The target is a DUF2190 family protein from Bacillales.

Target sequence: MATYVNLDKIKATAHIESIVANVDLQNGQFLELGALQADGEARLATPSGDVTKGLVFHASVPLTYEDRTNELDFVLKAGKEGRAYVLETGNTISISESAVSGGAKKGDKVVPAPTGFAKATEAVTGLHGDVIDIEVNAIAGKMVVIRITA

Starting minibinder sequence: QSPLEPLQKYQRKYRQFRRNFNEFLRYYRQVRRRYPRGSRIMRQARRLNEDFMYNDRLYRRHLEYLRYQYYLARLAQ

Modelled complex:
């Protein structure tokens, strides 16, 4: 089931990385960046929740792909170029509830995980989020609204 | 609980998003004047423009849905 992501609040000068992975990626996954690819622009990206590694957040636009244009079926295929964001304090995103493990509710803290976010079970340091709302989206269903601290 | 409340809440959220997008558009126009089309800064700005446009479309689609739900609620009275 595809993860749906809205970039609710990002800066006009937000930092985007071009990425490629050796595996299929869902939107909403956190990634570690690796080697610069032969084109001199894209970097190898690997799913990760390790906040000590300078994570980026996968949010590719689904409309540019040959096969499918449905947001609910979007997958960035292995080897295809996508986009990821360096999240900053004060950014707000909405993400499918299915990408937030541990059953996070409004007021909970969440941390990066390879599959999206996970409910924090201990004190958090570094990159994390606060769940500020749960919304129902007409297209994607239940969405978790997260404010970022980085 | 008013059937208008979900629509009004999301309209406020969309207005906040539009302020951010408009700020970006002012930045984008300045960057387009100052930098060549092939420059790294222009490539980044174009990608960000695509993302803002896509998120704007998502907001507008959800607003259409909420307006229709409000319309149906009014008819049921």
């Amino acid at each position: 089931m595809a993860t749906y992501v809205n970039l609710d609040k990002i800066k006009a000068t937000a930092h985007i990385e071009s990425i490629v992975a050796n595996v299929d990626l869902q939107n909403g996954q956190f990634l570690e960046l690796g080697a610069l690819q032969a084109d001199g622009e894209a970097r190898l990206a690997t799913p990760s929740g390790d906040v000590t590694k300078g994570l980026v957040f996968h949010a590719s636009v689904p409309l540019t792909y040959e096969d499918r244009t449905n947001e609910l079926d979007f997958v960035l295929k292995a080897g295809k170029e996508g986009r990821a964001y360096v999240l900053e304090t004060g950014n707000t995103i909405s993400i499918s509830e299915s990408a937030v493990s541990g059953g996070a509710k409004k007021g909970d803290k969440v941390v990066p995980a390879p599959t999206g976010f996970a409910k924090a079970t201990e004190a958090v340091t570094g990159l994390h989020g606060d769940v500020i709302d749960i919304e129902v989206n007409a297209i994607a269903g239940k969405m978790v609204v997260i404010r970022i601290t980085a | 609980q008013s059937p208008l409340e979900p629509l009004q809440k999301y309209q406020r959220k969309y207005r906040q998003f539009r302020r951010n997008f408009n700020e970006f558009l002012r930045y984008y126009r300045q960057v387009r004047r100052r930098y060549p089309r092939g420059s790294r800064i222009m490539r980044q700005a174009r990608r960000l423009n695509e993302d803002f446009m896509y998120n704007d479309r998502l907001y507008r689609r959800h607003l259409e849905y909420l307006r229709y739900q409000y319309y149906l609620a009014r008819l049921a009275q």

All structures and outcomes here are a model's predictions, not laboratory measurements.

The first mutant, Y65G, removes a binder tyrosine that rests against target Ala138. Predicted affinity is about the same, and the starting design remains the parent sequence. Gly65 makes no steady contact, while binder Leu58 now meets target Glu71. The tyrosine ring appears to be dispensable.

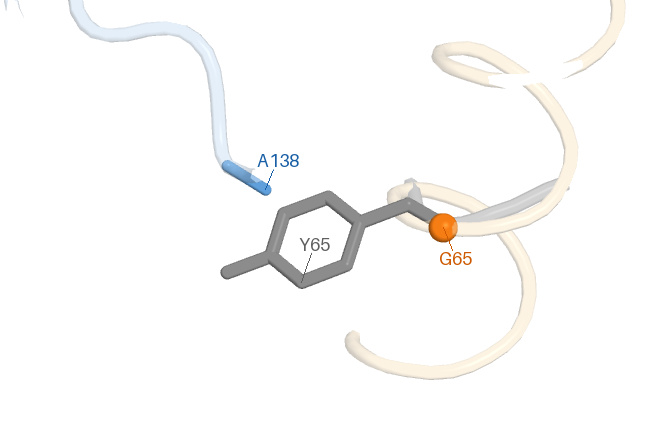
Y65G beside target Ala138, with the old side chain in gray, the new one in orange and target residues in blue. Throughout, dashed lines are the polar contacts of just the one model drawn; some don't hold up in repeat predictions, and the text doesn't count them.

H62N replaces a binder histidine that lies against target Asn137 and Ala138 and hydrogen bonds to the Ala138 backbone. By the model, this mutant is more likely to bind, and it becomes the parent sequence. Asn62 keeps the hydrogen bond and the Asn137 contact, while binder Asp51 and Leu58 gain contact with target Val61 and Glu71, respectively. A smaller polar side chain may fit this loop more comfortably.

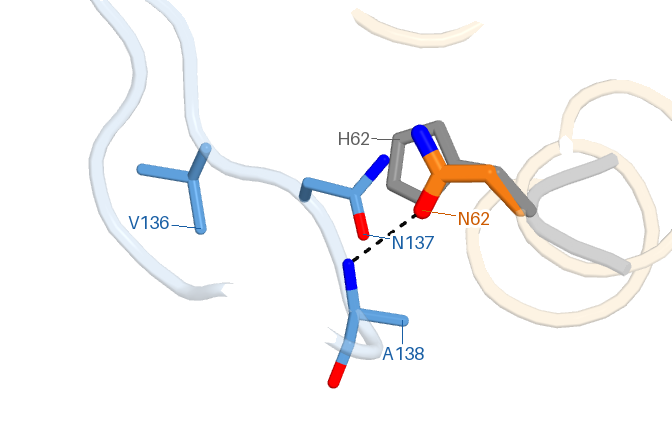
H62N with target Val136, Asn137 and Ala138.

In R40H+E50T+R61F, the binder gives up Arg40 and Glu50, which form salt bridges with target Glu41 and Arg83, respectively, and Arg61, which touches target Ile139. Predicted affinity is far lower, and the mutant is discarded. The model cannot place it reliably, so its contacts are unknown. Lost charge pairing is a plausible cause, though no single replacement can be blamed.

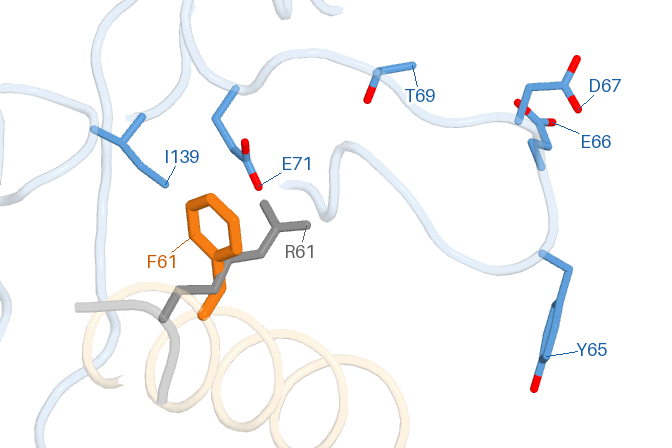
R61F near target Tyr65, Glu66, Asp67, Thr69, Glu71 and Ile139.

Binder Tyr59 hydrogen bonds to target Asp8, and Y59E exchanges it for an acid. Predicted affinity hardly moves, so the parent sequence stands. Glu59 sits near the like charge of Asp8; elsewhere, binder Tyr10 meets target Glu135 and binder Asp51 leaves target Val61. The hydrogen bond seems to matter little.

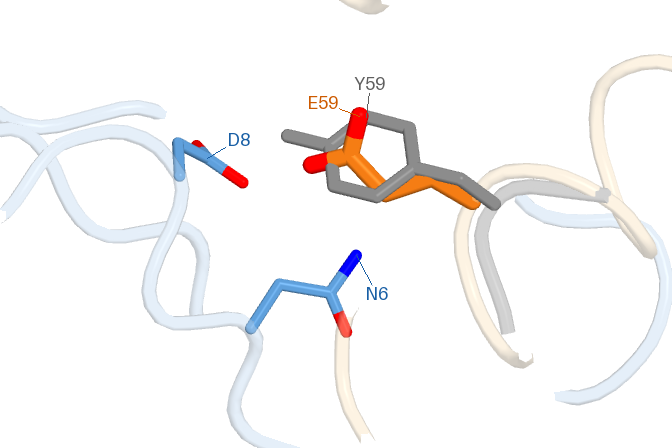
Y59E with target Asn6 and Asp8.

Q44W+E50Y puts aromatic rings in place of binder Gln44, which hydrogen bonds to the backbone of target Ile16, and binder Glu50, the partner of target Arg83. The model finds binding much less likely, and neither replacement is kept. No dependable arrangement of the complex emerges. Tryptophan may crowd the target's strand, the salt bridge may be missed, or both.

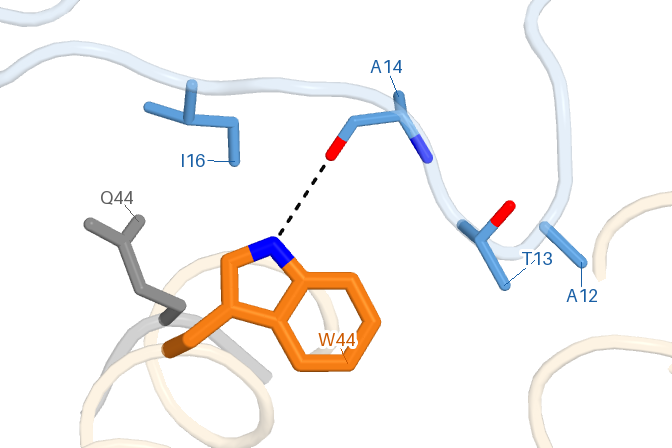
Q44W with target Ala12, Thr13, Ala14 and Ile16.

Y10N shortens a residue on the binder's first helix that only grazes target Asn6, Glu135 and Asn137. The result is lower predicted affinity, so Tyr10 stays. Asn10 brushes only Glu135, and binder Lys13 and Asn62 lose their packing against target Asp8 and Asn137, respectively. The ring may help to seat the contacts around it.

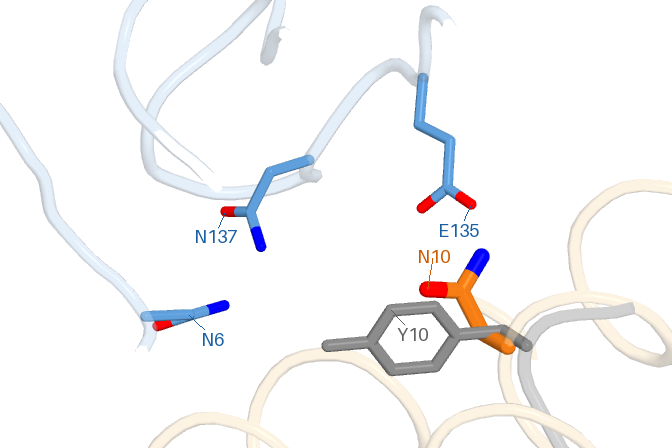
Y10N with target Asn6, Glu135 and Asn137.

E50Q+N55Q+Y65F makes conservative replacements along the second helix. Binder Glu50 pairs with target Arg83, binder Asn55 touches target Leu7 and hydrogen bonds to its backbone, and binder Tyr65 rests on target Ala138. This mutant is less likely to bind, by the model, and is set aside.

Gln50 hydrogen bonds to Arg83 and Phe65 still meets Ala138, but Gln55 shifts to target Asn6 and loses the backbone bond. Binder Asn62 also slips from target Asn137. The longer amide at 55 or the neutralized charge at 50 could be responsible.

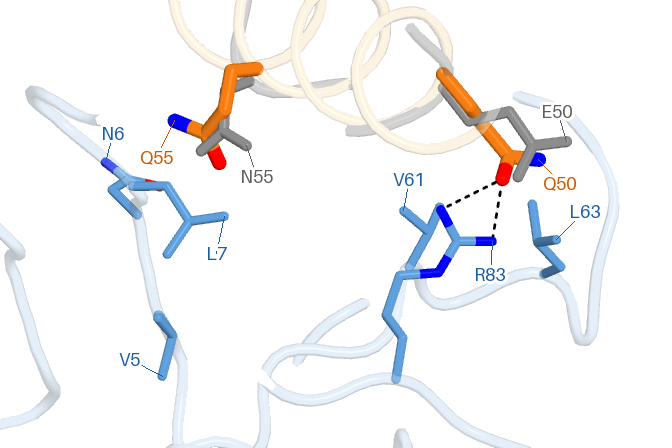
N55Q and E50Q with target Val5, Asn6, Leu7, Val61, Leu63 and Arg83.

K9Y+D51Y+F52E alters binder Lys9, which pairs with target Asp133, and binder Phe52, which lies against target Ile10. It also replaces binder Asp51, which on the target forms a salt bridge with Arg83, hydrogen bonds to Tyr85 and touches Val61. Predicted affinity falls sharply, and the parent sequence is retained. The binder's position becomes uncertain, perhaps because salt bridges vanish while a charge arrives beside a nonpolar surface.

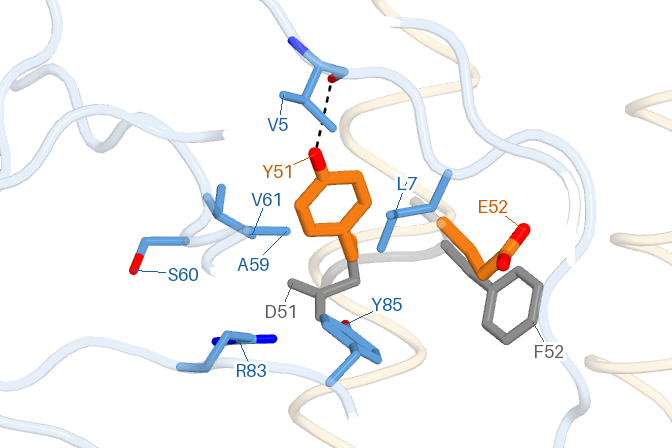
D51Y and F52E among target residues including Leu7, Val61, Arg83 and Tyr85.

K13R+D51Y+Y59E again replaces binder Asp51 and Tyr59, now with binder Lys13, which forms salt bridges with target Asp8 and Glu135 and hydrogen bonds to target Ser94. Binding is far less likely in the model, and the mutant is dropped. There is no reliable complex to inspect. Since Y59E alone is tolerated and both mutants containing D51Y fare badly, suspicion falls on D51Y, although it is never tested alone.

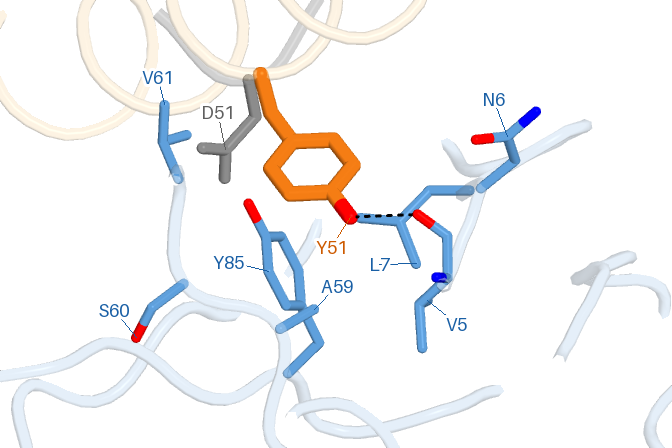
D51Y among target residues including Leu7, Ala59, Val61 and Tyr85.

N62L puts a nonpolar side chain where binder Asn62 touches target Asn137 and hydrogen bonds to the Ala138 backbone. Predicted affinity is lower, and asparagine is kept. Leu62 lies against target Ala138 and Ile139 without that bond. Binder Lys9 and Tyr10 gain polar contacts with target Glu135, while binder Lys13 and Asn55 lose some of their contacts. Histidine and asparagine both bond to this loop, so packing alone seems a poor substitute.

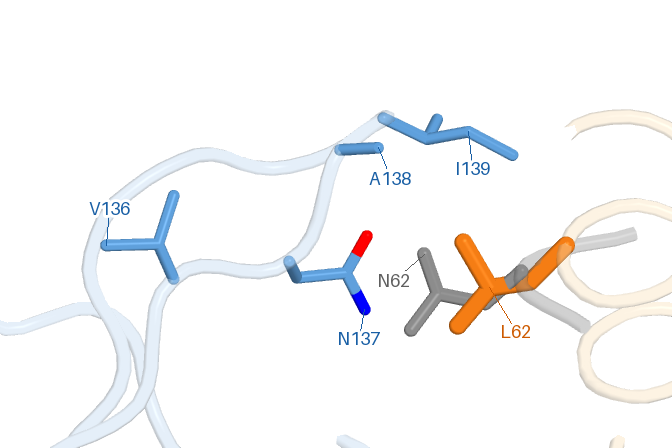
N62L with target Val136, Asn137, Ala138 and Ile139.

E23Q+L48Q changes binder Glu23, which just reaches target Ala12, and binder Leu48, which nestles among target Ala14, Ile16 and Tyr85. The mutant has much lower predicted affinity and is not carried forward. The model cannot dock it with confidence. A polar amide on the hydrophobic patch is the likelier cause, since burying it means shedding bound water, but the replacements are not separated.

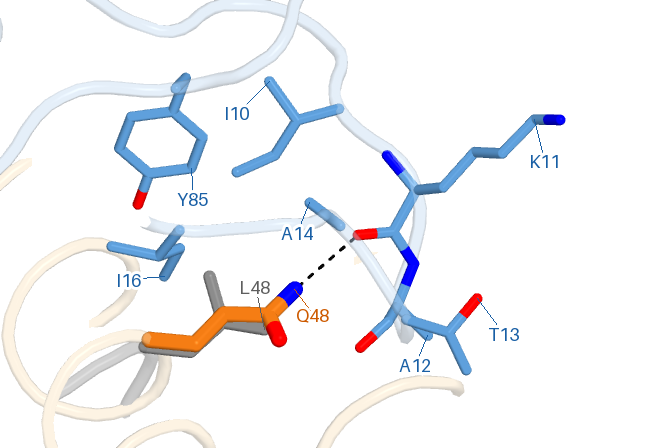
L48Q among target residues including Ala12, Ala14, Ile16 and Tyr85.

Binder Asn20 lightly contacts target Asp8, Lys9 and Ile10, and N20D gives it a negative charge. By the model, binding is about as likely as before, so the parent sequence is unchanged. Asp20 forms a salt bridge with target Lys9, binder Tyr10 meets target Glu135, and binder Asp51 leaves target Val61. The new ion pair may only repay the cost of displacing water.

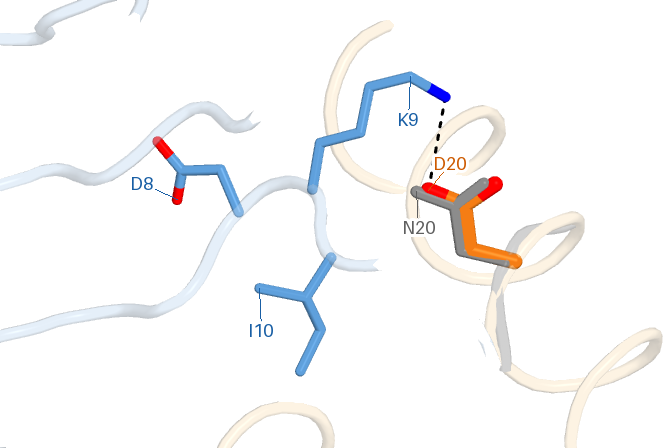
N20D with target Asp8, Lys9 and Ile10.

N20D+R47N+R61K combines that replacement with changes to two binder arginines. Arg47 hydrogen bonds to target Ser18 and lies against the similarly charged target Arg83, while Arg61 touches target Ile139. Predicted affinity declines, and the mutant is rejected.

Asp20 pairs with target Lys9, and Lys61 pairs with target Glu71 while still touching Ile139. Asn47 keeps Arg83 but loses Ser18, and binder Tyr59 loses its bond to target Asp8. As N20D alone is neutral, the cost probably arises at 47 or 61.

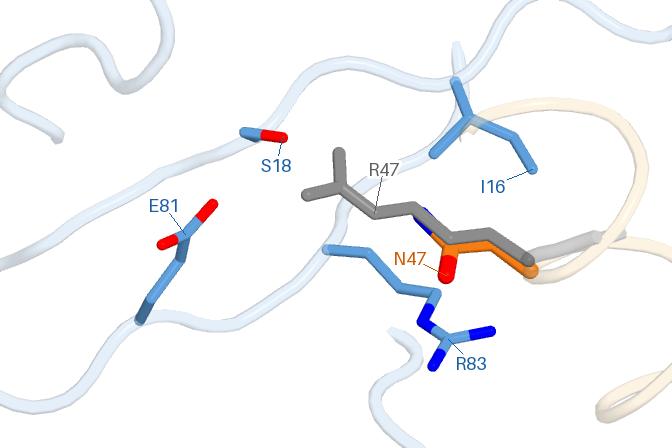
R47N with target Ile16, Ser18, Glu81 and Arg83.

Y10H+N20W+E23Y changes binder residues with only glancing contacts: Tyr10 near target Asn6, Glu135 and Asn137, Asn20 near target Asp8 to Ile10, and Glu23 near target Ala12. The model rates this mutant far less likely to bind, and it is abandoned. Without a trustworthy complex, contacts offer no explanation. The new rings may be too bulky together, or Tyr10 may be missed, as Y10N suggests.

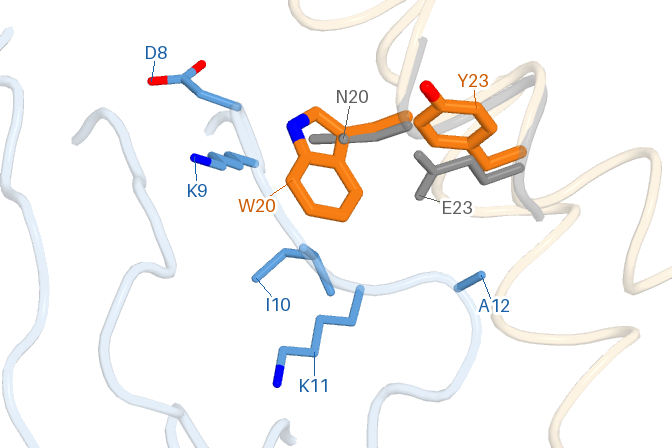
N20W and E23Y with target Asp8, Lys9, Ile10, Lys11 and Ala12.

R47W+Y65W introduces tryptophan at binder Arg47, next to target Ser18 and Arg83, and at binder Tyr65, next to target Ala138. Predicted affinity is higher, and both replacements join H62N in the parent sequence.

Trp47 covers target Ile16, Ser18 and Arg83, and its backbone hydrogen bonds to Arg83. Trp65 spans target Val136 and Ala138, and binder Tyr10 settles against target Glu135. Broader packing and relief of repulsion between arginines may both contribute, so the credit stays with the pair.

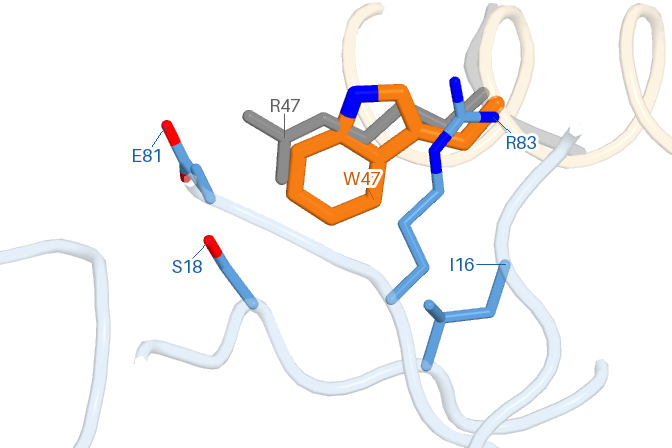
R47W with target Ile16, Ser18, Glu81 and Arg83.

Q44D puts a short acid in place of binder Gln44, which hydrogen bonds to the backbone of target Ile16. Binding becomes more likely, by the model, and Asp44 enters the parent sequence. It scarcely reaches Ile16 and makes no new bond, so the contacts do not explain the gain.

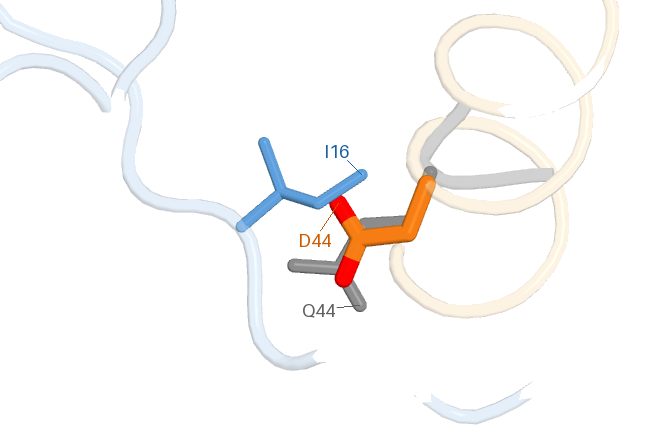
Q44D beside target Ile16.

In the parent sequence, binder Asn20 now hydrogen bonds to the backbone of target Ile10, binder Asp56 has no steady partner, and binder Leu58 touches target Tyr4, Asn6 and Glu71. N20Y+D56Y+L58G replaces all three. Predicted affinity rises, and the set is adopted.

Tyr20 lies along target Lys9 and Ile10, and binder Gln16 now touches and hydrogen bonds to that lysine. Tyr56 has no steady contact, and Gly58 only skims target Tyr4 and Ile139. Binder Phe52 leaves target Ile10, and binder Arg57 loses a salt bridge with target Glu71. Packing around Tyr20 may outweigh these losses, but its effect is not isolated.

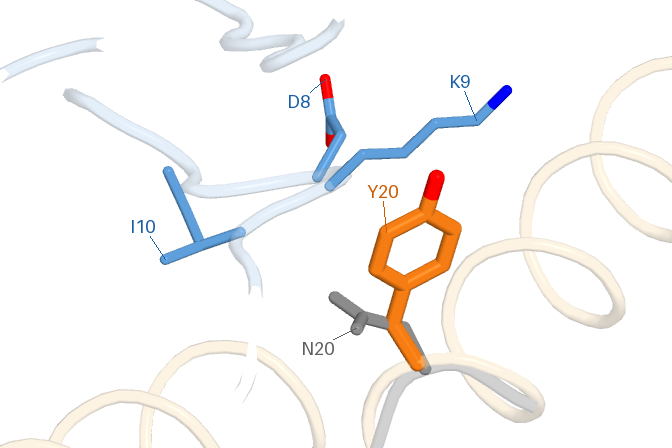
N20Y with target Asp8, Lys9 and Ile10.

R57Q neutralizes binder Arg57, which now lacks a steady target contact. Predicted affinity is essentially unchanged, and arginine stays. Gln57 finds no partner either, and binder Asp51 loses contact with target Val61. The charge here appears unimportant.

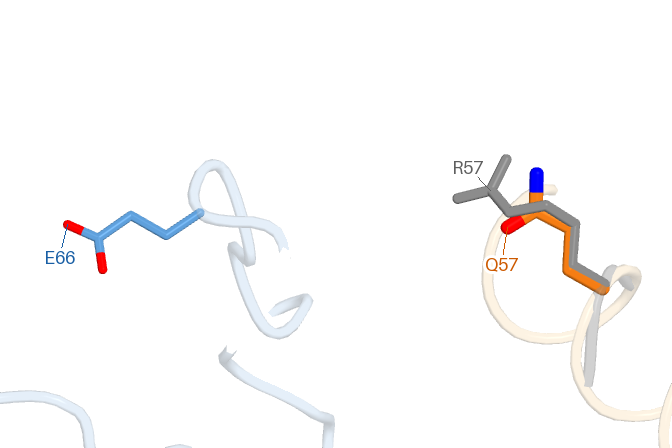
R57Q near target Glu66.

The best design is therefore N20Y+Q44D+R47W+D56Y+L58G+H62N+Y65W, with far higher predicted affinity than the start and a confidently modelled interface.

Final sequence: QSPLEPLQKYQRKYRQFRRYFNEFLRYYRQVRRRYPRGSRIMRDARWLNEDFMYNYRGYRRNLEWLRYQYYLARLAQ

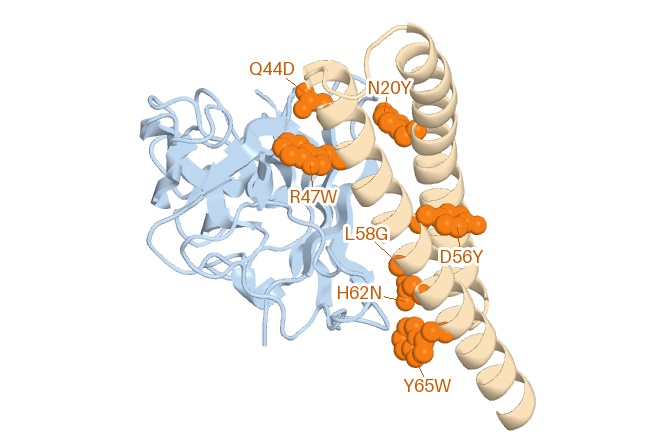
The final complex, with the target in pale blue, the binder in pale orange and side chains that differ from the start as orange spheres.

Against this target, the predictions favor a binder whose second helix combines nonpolar packing with well-placed polar groups. That means tryptophan at 47 over target Ile16, Ser18 and Arg83, leucine at 48 against target Tyr85, and acids at 50 and 51 for target Arg83. Asparagines at 55 and 62 bond to the target backbone at Leu7 and Ala138. Aspartate is preferred to glutamine at 44, and tryptophan is accommodated at 65. On the first helix, the favored design has Tyr10 against target Glu135, Lys13 between target Asp8 and Glu135, and Tyr20 along target Lys9 and Ile10.

Single replacements support the preferences at 10, 44 and 62; the rest are inferred from combined mutants and contacts. The predictions disfavor leucine at 62 and asparagine at 10 and, less certainly, a polar residue at 48, bulky rings at 44 or 51, and loss of the acids facing target Arg83.